# Side-chain requirements for a minibinder against SecB

The target is the preprotein translocase subunit SecB from Bacteroidota.

Target sequence: MIPYRISLIETKQFAIFPDKFINGENVNIDTNYNFDLKSDFSQIRCTSNIKFTQQENLILILEVACHFDIAEDGIDYIKNQNKVPVDFLRYMATIVVGTARGIIHAKTDTTVLNTIVLPPINLVDAIGEDLIFEGLSVKK

Starting minibinder: NPPSPEEDAQFEALKENNARRKQLSQQRAAARKRGDKAEYERARAEYRALQKEMFAVLNASPSLKKRMDEEWFVLHVYQGSAQ

Structure prediction before any mutation:
Amino acid sequence: MIPYRISLIETKQFAIFPDKFINGENVNIDTNYNFDLKSDFSQIRCTSNIKFTQQENLILILEVACHFDIAEDGIDYIKNQNKVPVDFLRYMATIVVGTARGIIHAKTDTTVLNTIVLPPINLVDAIGEDLIFEGLSVKK
Amino acid sequence: NPPSPEEDAQFEALKENNARRKQLSQQRAAARKRGDKAEYERARAEYRALQKEMFAVLNASPSLKKRMDEEWFVLHVYQGSAQ
Repeated sequence: MIPYRISLIETKQFAIFPDKFINGENVNIDTNYNFDLKSDFSQIRCTSNIKFTQQENLILILEVACHFDIAEDGIDYIKNQNKVPVDFLRYMATIVVGTARGIIHAKTDTTVLNTIVLPPINLVDAIGEDLIFEGLSVKK
Repeated sequence: NPPSPEEDAQFEALKENNARRKQLSQQRAAARKRGDKAEYERARAEYRALQKEMFAVLNASPSLKKRMDEEWFVLHVYQGSAQ
């Protein structure tokens, strides 16, 4: 596994729309995962946008990012392989999802939305391939 | 030293490259989800060409690379969704 640490968590957007929420009815959840990288590969940022809808009504939105400092061994691996492995991308997204779950709980606990939970997300489906770098020249 | 007009133009071009690659990553993810292999390959190819162009510019300009490192400009977008 690529050595890393989490250096920053950002809640970039959060909003709830409880007026049309129907407790006990199905909720649809859409997510995305955007990965930003420093050009020296020292940091990766994973940003997720998460949207809950119910019967076509927007219920909750969250945009959250986690910053990951990559250790020198991990930077070397990425440069030598010209990629960030899909397993590492999924691991970072797993942390973001866990972070998002905590934020949603904390921000909805006192509202009528306190029964919603961000479930486990199938990141194998969502993040399906390595991040390959084209044109990266490793010159020793 | 203050950046030259040429360096400023290159910096703006890199930001445009980042934005276009983000758009292509979104298009690629959507195409994959709906099984549209032709659009997937088109978006992937254009993404890779822009990434190659970006690295060529950064490798040729240490000052521009340093300027980009101080902000999140090297954007590698990987789109997915879950239910």

All structures and changes in binding described here are computational predictions, not laboratory measurements.

## 1. R32S+R48K+F55M

Mutating the binder with R32S+R48K+F55M decreases predicted affinity. In the starting design, Phe55 on helix 2 rests against the target's Phe41, Phe133, Gly135 and Leu136, and Arg48 forms a salt bridge with target Glu134. Arg32 on helix 1 is peripheral. The variant has no reliable pose, but flexible methionine may fill the hydrophobic patch less well than a ring.

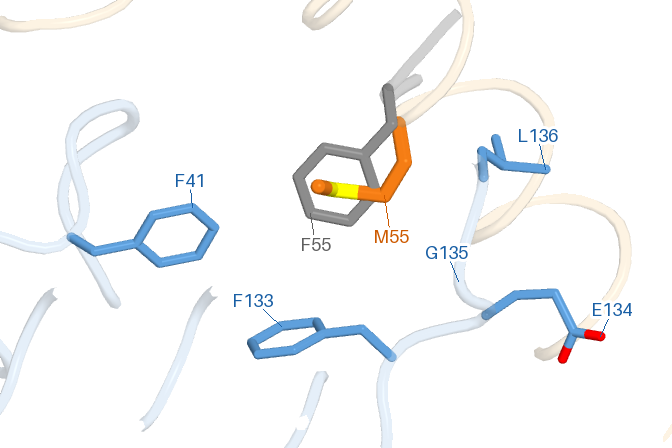
F55M beside target Phe41, Phe133 and Leu136, with the old side chain gray, the new one orange and target residues blue. Dashes in these pictures mark polar contacts in a single prediction; the text counts only contacts that most of the models share.

## 2. K65Q+D69A+V74S

K65Q+D69A+V74S is disfavored by the calculation. Lys65 and Val74 only graze the target, whereas Asp69 on helix 3 hydrogen-bonds to target Ser39. Alanine removes a possible repulsion with target Asp40 but also that polar side chain. With the binding mode uncertain, the cause remains open.

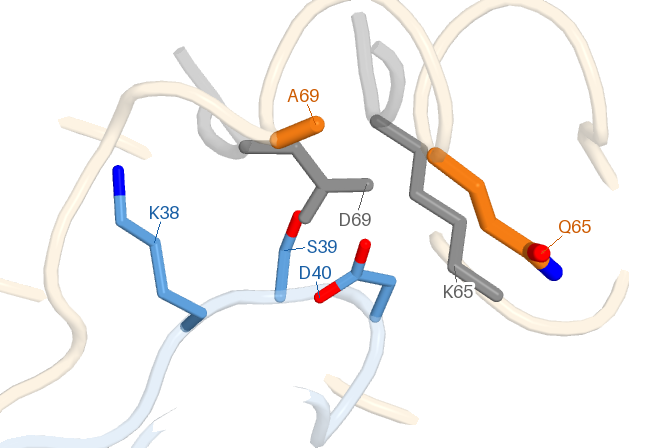
D69A and K65Q near target Lys38, Ser39 and Asp40.

## 3. R32Y+F55L+L75I+Y78F

The R32Y+F55L+L75I+Y78F variant is predicted to bind more weakly. On the binder's strand, Leu75 originally contacts target Phe35 and Asp36, while Tyr78 meets target Phe35, Leu89 and Ile127 and hydrogen-bonds to the Glu129 backbone. No dependable complex emerges; trimming the side chains at both 55 and 78 may loosen two anchors at once.

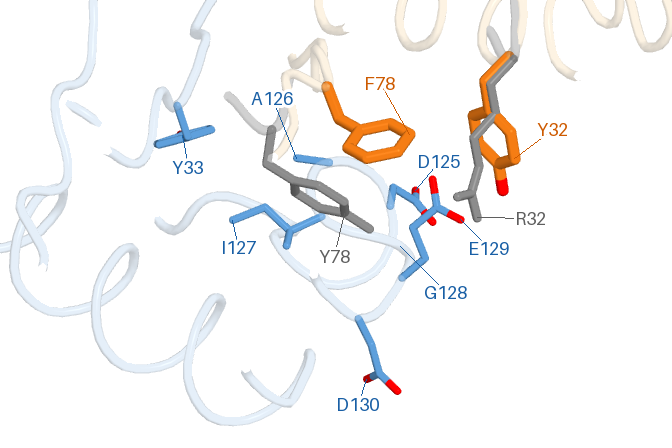
Y78F and R32Y overlaid on the earlier pose, near target Tyr33, Ile127 and Glu129.

## 4. R28L+F55L+Q79E

For R28L+F55L+Q79E, the predicted effect is negative. Leucine cannot keep Arg28's salt bridge to target Glu129, and Glu79 adds negative charge at the margin of an acidic target. The pose is unresolved, though the repeated loss of the Phe55 ring is again a suspect.

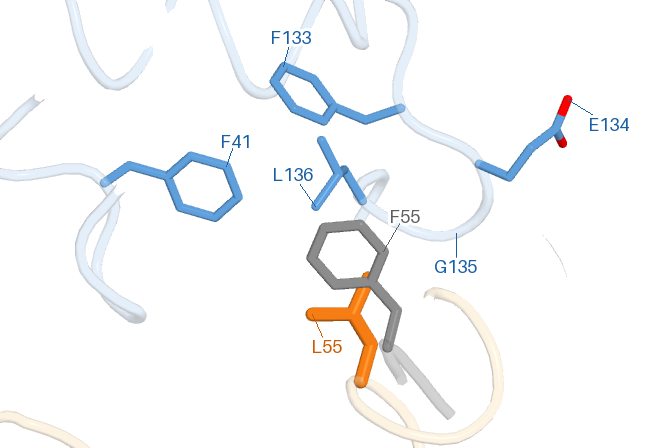
F55L beside target Phe41, Phe133 and Leu136.

## 5. R28M+R32L+V74A+V77M

R28M+R32L+V74A+V77M leaves predicted affinity essentially unchanged. Neither new helix 1 residue holds a steady contact, and the hydrogen bond from binder Tyr40 to target Glu129 disappears. Ala74 contacts target Asp36. Met77 leaves target Asn34 for Leu37, Leu131 and Phe133, taking over binder His76's backbone pairing with target Phe35. New hydrophobic contacts may offset the polar losses, and the Arg28 salt bridge appears dispensable.

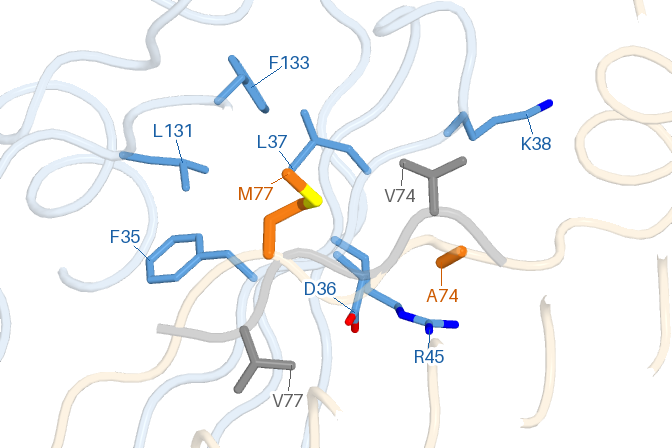
V77M and V74A near target Phe35, Asp36, Leu37 and Phe133.

## 6. R48N+F55Y+L58E+E70H

With R48N+F55Y+L58E+E70H, the design is expected to be a weaker binder. Leu58 and Glu70 had little or no target contact. Asn48 cannot form a salt bridge with target Glu134, and Tyr55 brings a hydroxyl to a largely nonpolar patch. Either could matter, but the model cannot place this variant securely.

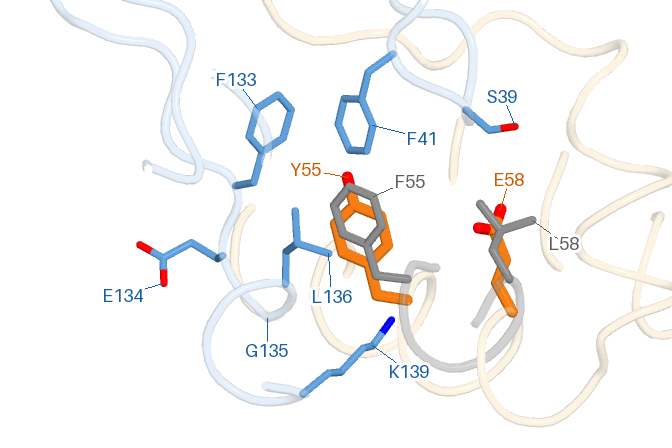
F55Y and L58E near target Phe41, Phe133 and Leu136.

## 7. R28Q+R48E+Q51H+Y78F

Predicted affinity decreases sharply with R28Q+R48E+Q51H+Y78F. Gln51 on helix 2 had lain against target Phe133 and hydrogen-bonded to the Glu134 backbone. Its replacement accompanies the loss of two salt-bridging arginines and the Tyr78 hydroxyl. Although the pose is uncertain, repulsion between Glu48 and target Glu134 is a plausible contributor.

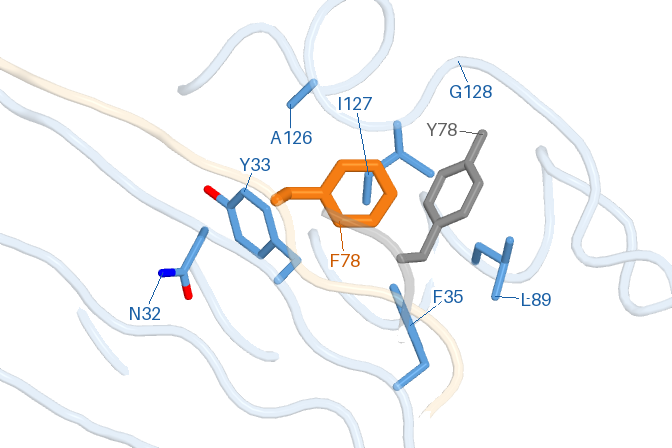
Y78F overlaid on the earlier pose, near target Phe35, Leu89 and Ile127.

## 8. H76Y+Y78K

The calculation disfavors H76Y+Y78K. His76 had paired with the backbone of target Phe35 and touched Leu131. No trustworthy pose shows whether tyrosine fits there, while charged Lys78 seems poorly suited to the hydrophobic site that Tyr78 occupied.

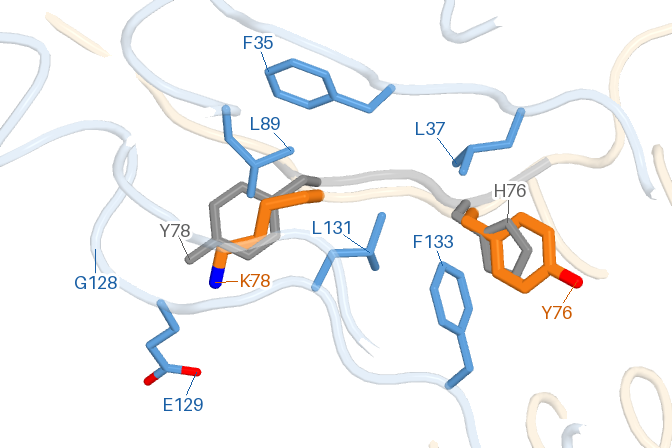
Y78K and H76Y near target Phe35, Leu89 and Leu131.

## 9. Q51S+V74L

Q51S+V74L has a neutral predicted effect. Ser51 keeps the hydrogen bond to the target's Glu134 backbone but loses contact with Phe133. In the binder's loop, Leu74 reaches target Asn34, while neighboring Leu75 loses target Asp36. These small changes may cancel.

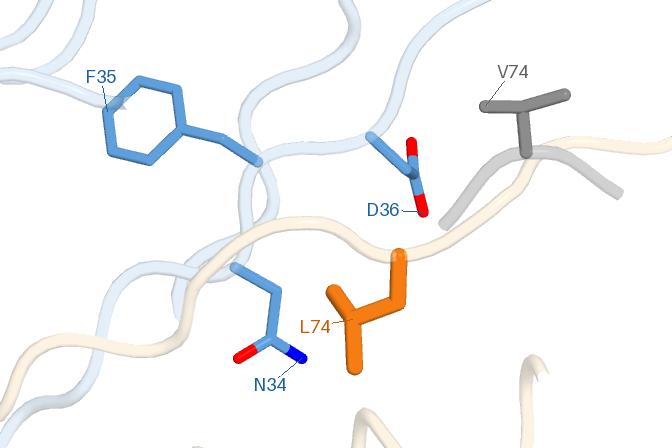
V74L near target Asn34, Phe35 and Asp36, with the old binder overlaid on the new pose.

## 10. F55I+K65L+V74L+A82D

F55I+K65L+V74L+A82D is predicted to weaken binding, and its pose is ill defined. Lys65 and Ala82 had only marginal contacts, and Leu74 was tolerated in variant 9. Suspicion therefore falls on Ile55, whose branched side chain cannot reproduce a flat aromatic face, although Asp82 also adds negative charge.

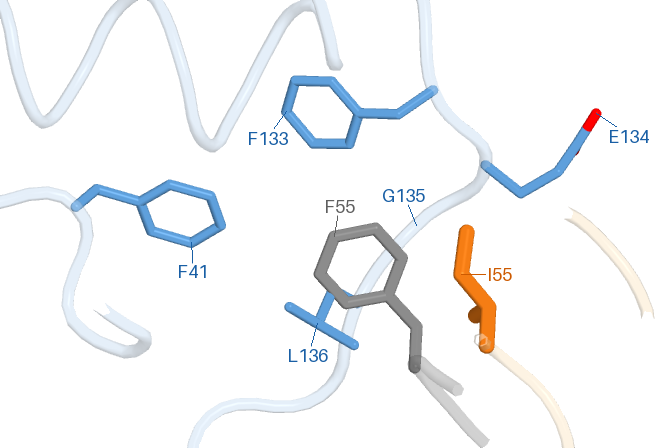
F55I beside target Phe41, Phe133 and Leu136.

## 11. R48K+Q51H+E71M+Q79D

R48K+Q51H+E71M+Q79D is expected to be a much weaker binder. Glu71 and Gln79 were peripheral, whereas Arg48 and Gln51 both engaged target Glu134. As in variant 7, changing that pair accompanies a large predicted loss, suggesting that charge alone at 48 is insufficient or that histidine fits poorly at 51. No reliable structure distinguishes these possibilities.

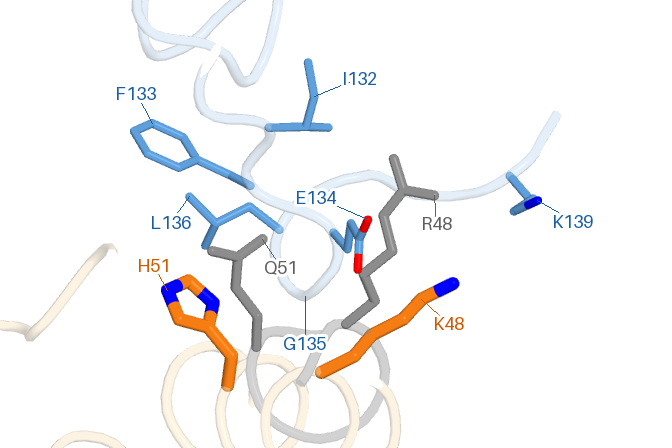
Q51H and R48K near target Phe133 and Glu134.

## 12. K65H+V74F+Y78W+Q79S

Predicted affinity increases with K65H+V74F+Y78W+Q79S, and all four mutations are carried forward. Trp78 retains target Phe35, Leu89 and Ile127, adds Ala126 and Leu131, and pairs with the Tyr33 backbone. His65 hydrogen-bonds to target Ser39 in place of binder Asp69, Phe74 meets target Asn34, and Ser79 stays marginal. The larger indole probably helps outweigh the lost hydrogen bonds from binder Tyr40 and Tyr78 to target Glu129, though its effect is not isolated.

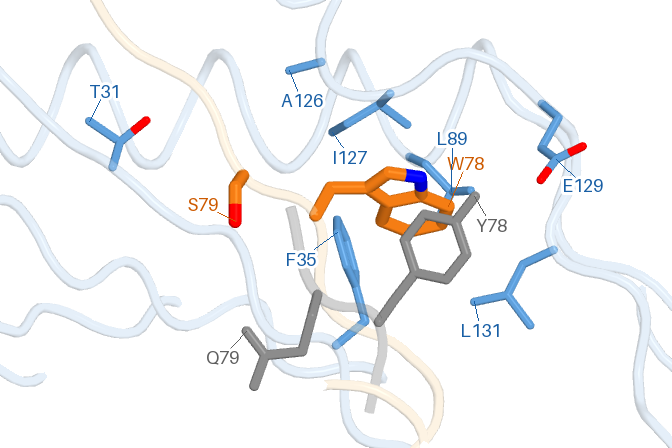
Y78W and Q79S near target Thr31, Phe35, Leu89 and Leu131, with the old binder overlaid on the new pose.

## 13. H65N+E71Y

Adding H65N+E71Y gives a variant predicted to bind much more tightly, making it the best design so far. Asn65 keeps the hydrogen bond to target Ser39 with less packing, and Tyr71, like the glutamate before it, only brushes target Leu37 and Lys38. These contacts do not explain so large a gain.

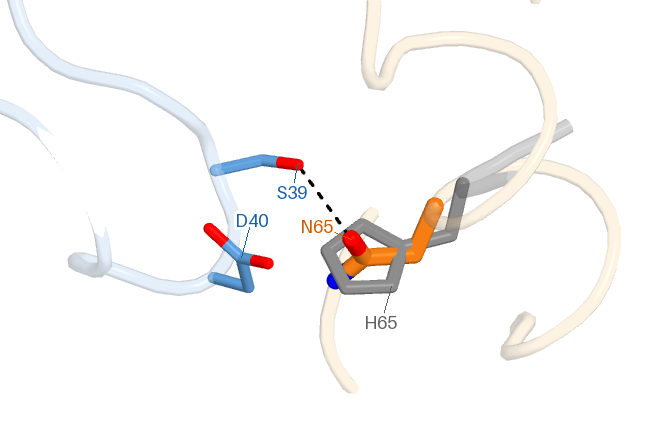
H65N beside target Ser39 and Asp40.

## 14. Q51S+W72D+V77E+W78R

Q51S+W72D+V77E+W78R is strongly disfavored by the calculation. Trp72 in the binder's loop had covered a broad site including target Asp36, Leu37, Lys38, Arg45 and His67, while Val77 lay on target Asn32 and Asn34. Ser51 was tolerated earlier, so charging three nonpolar positions, including both tryptophans, probably explains why no convincing complex forms.

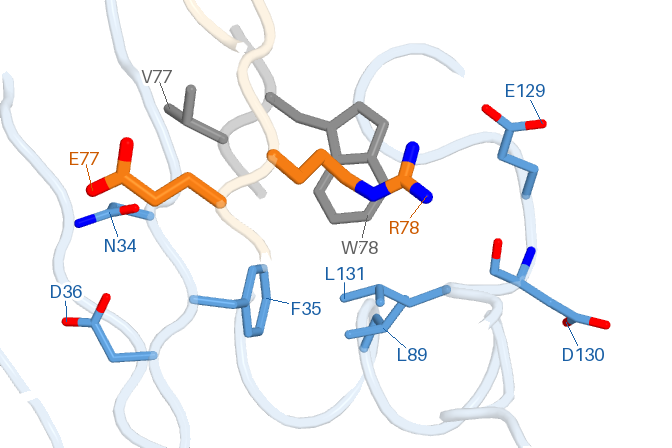
W78R and V77E overlaid on the earlier pose, near target Asn34, Phe35 and Leu89.

## 15. V77L+W78L

The predicted effect of V77L+W78L is strongly negative. Leu77 keeps valine's contacts with target Asn32 and Asn34. Leu78 still pairs with target Tyr33 and touches Phe35 and Ile127, but no longer reaches Leu89, Ala126 or Leu131. Binder Asp69 also approaches the like-charged target Asp40. The lost contacts suggest that position 78 needs bulk as well as hydrophobicity.

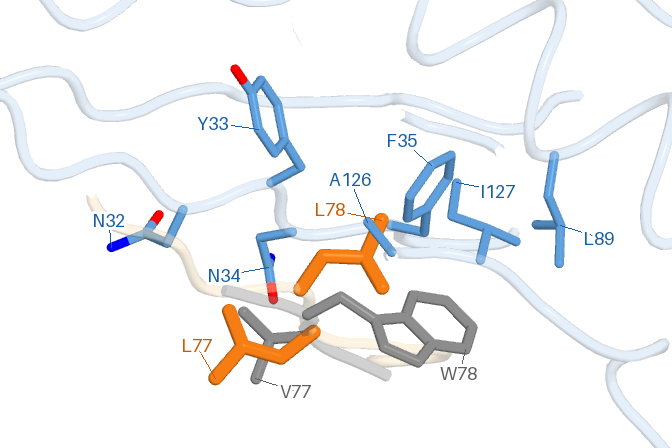
W78L and V77L near target Asn32, Tyr33, Phe35 and Leu89.

## 16. S63R+Y71E+S81L

S63R+Y71E+S81L is favored by the calculation and becomes the best design so far. Arg63 and the restored Glu71 make no steady target contact, while Leu81 settles on target Asn32, where serine only skimmed the neighboring residues.

The pose also shifts. Binder Phe74 now occupies much of Trp72's former site, Trp72 contacts target Leu8 and His67, and binder Met68 meets target Ser39. Binder Asp69 loses its backbone bond to target Lys38 and lies near Asp40. The binder's strand pairs along the target from Thr31 to Leu37, so the gain may reflect this rearrangement more than any single side chain.

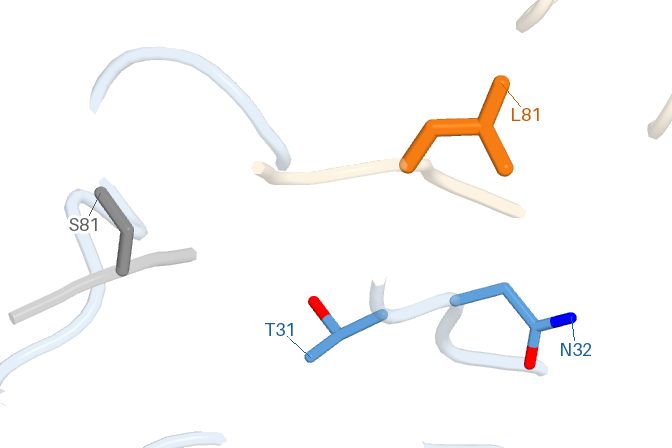
S81L beside target Thr31 and Asn32, with the old binder overlaid on the new pose.

## 17. N65K+F74Y+L81V

N65K+F74Y+L81V is predicted to bind about as tightly as the best design so far and is not retained. Tyr74 keeps most of phenylalanine's packing and adds hydrogen bonds to target Gln43 and His67. Possibly offsetting this, Lys65 loses the bond to target Ser39, Val81 makes only glancing contact, and binder Trp72 leaves target Leu8 and His67.

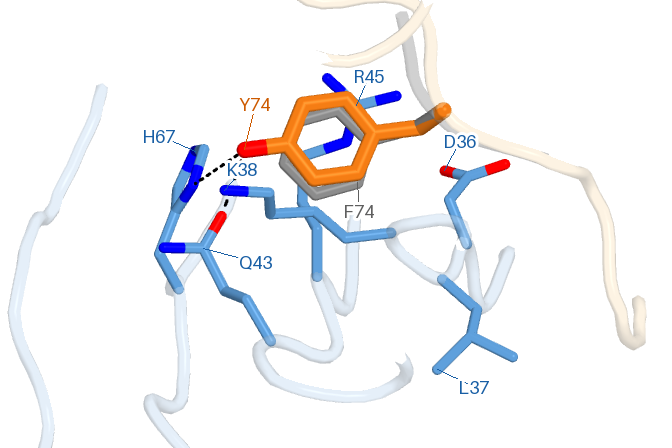
F74Y among target Asp36, Lys38, Gln43, Arg45 and His67.

## What the predictions favor against SecB

Variant 16 is the best design overall. It carries S63R+K65N+V74F+Y78W+Q79S+S81L relative to the start, with a confidently modelled interface and much higher predicted affinity.

Final sequence: NPPSPEEDAQFEALKENNARRKQLSQQRAAARKRGDKAEYERARAEYRALQKEMFAVLNASPRLNKRMDEEWFFLHVWSGLAQ

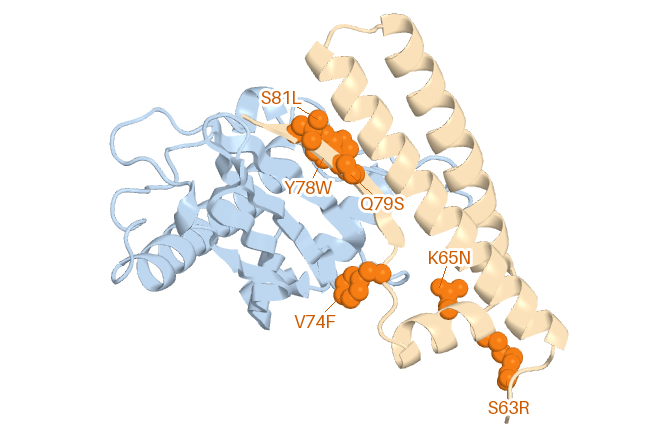
The final complex, with the target pale blue, the binder pale orange and side chains that differ from the start as orange spheres.

The predictions favor a binder strand that pairs with the backbone of target Thr31, Tyr33, Phe35 and Leu37, supported by three aromatic anchors. Position 78 suits a large ring, with tryptophan against target Phe35, Ile127 and Leu131. Position 74 accommodates phenylalanine or tyrosine near target Lys38, Arg45 and His67. Position 55 favors phenylalanine against target Phe41, Phe133 and Leu136; every replacement came with lower predicted affinity, though none was tested alone.

Around these anchors, the models favor a nonpolar residue at 77 and hydrogen-bonding side chains at 51 and 65, directed toward target Glu134 and Ser39. Arg48 is worth retaining beside target Glu134, whereas Arg28 appears replaceable. The calculations argue against shrinking the side chain at 78, replacing Phe55, pairing His51 with a change at 48, or putting charges at 72, 77 and 78.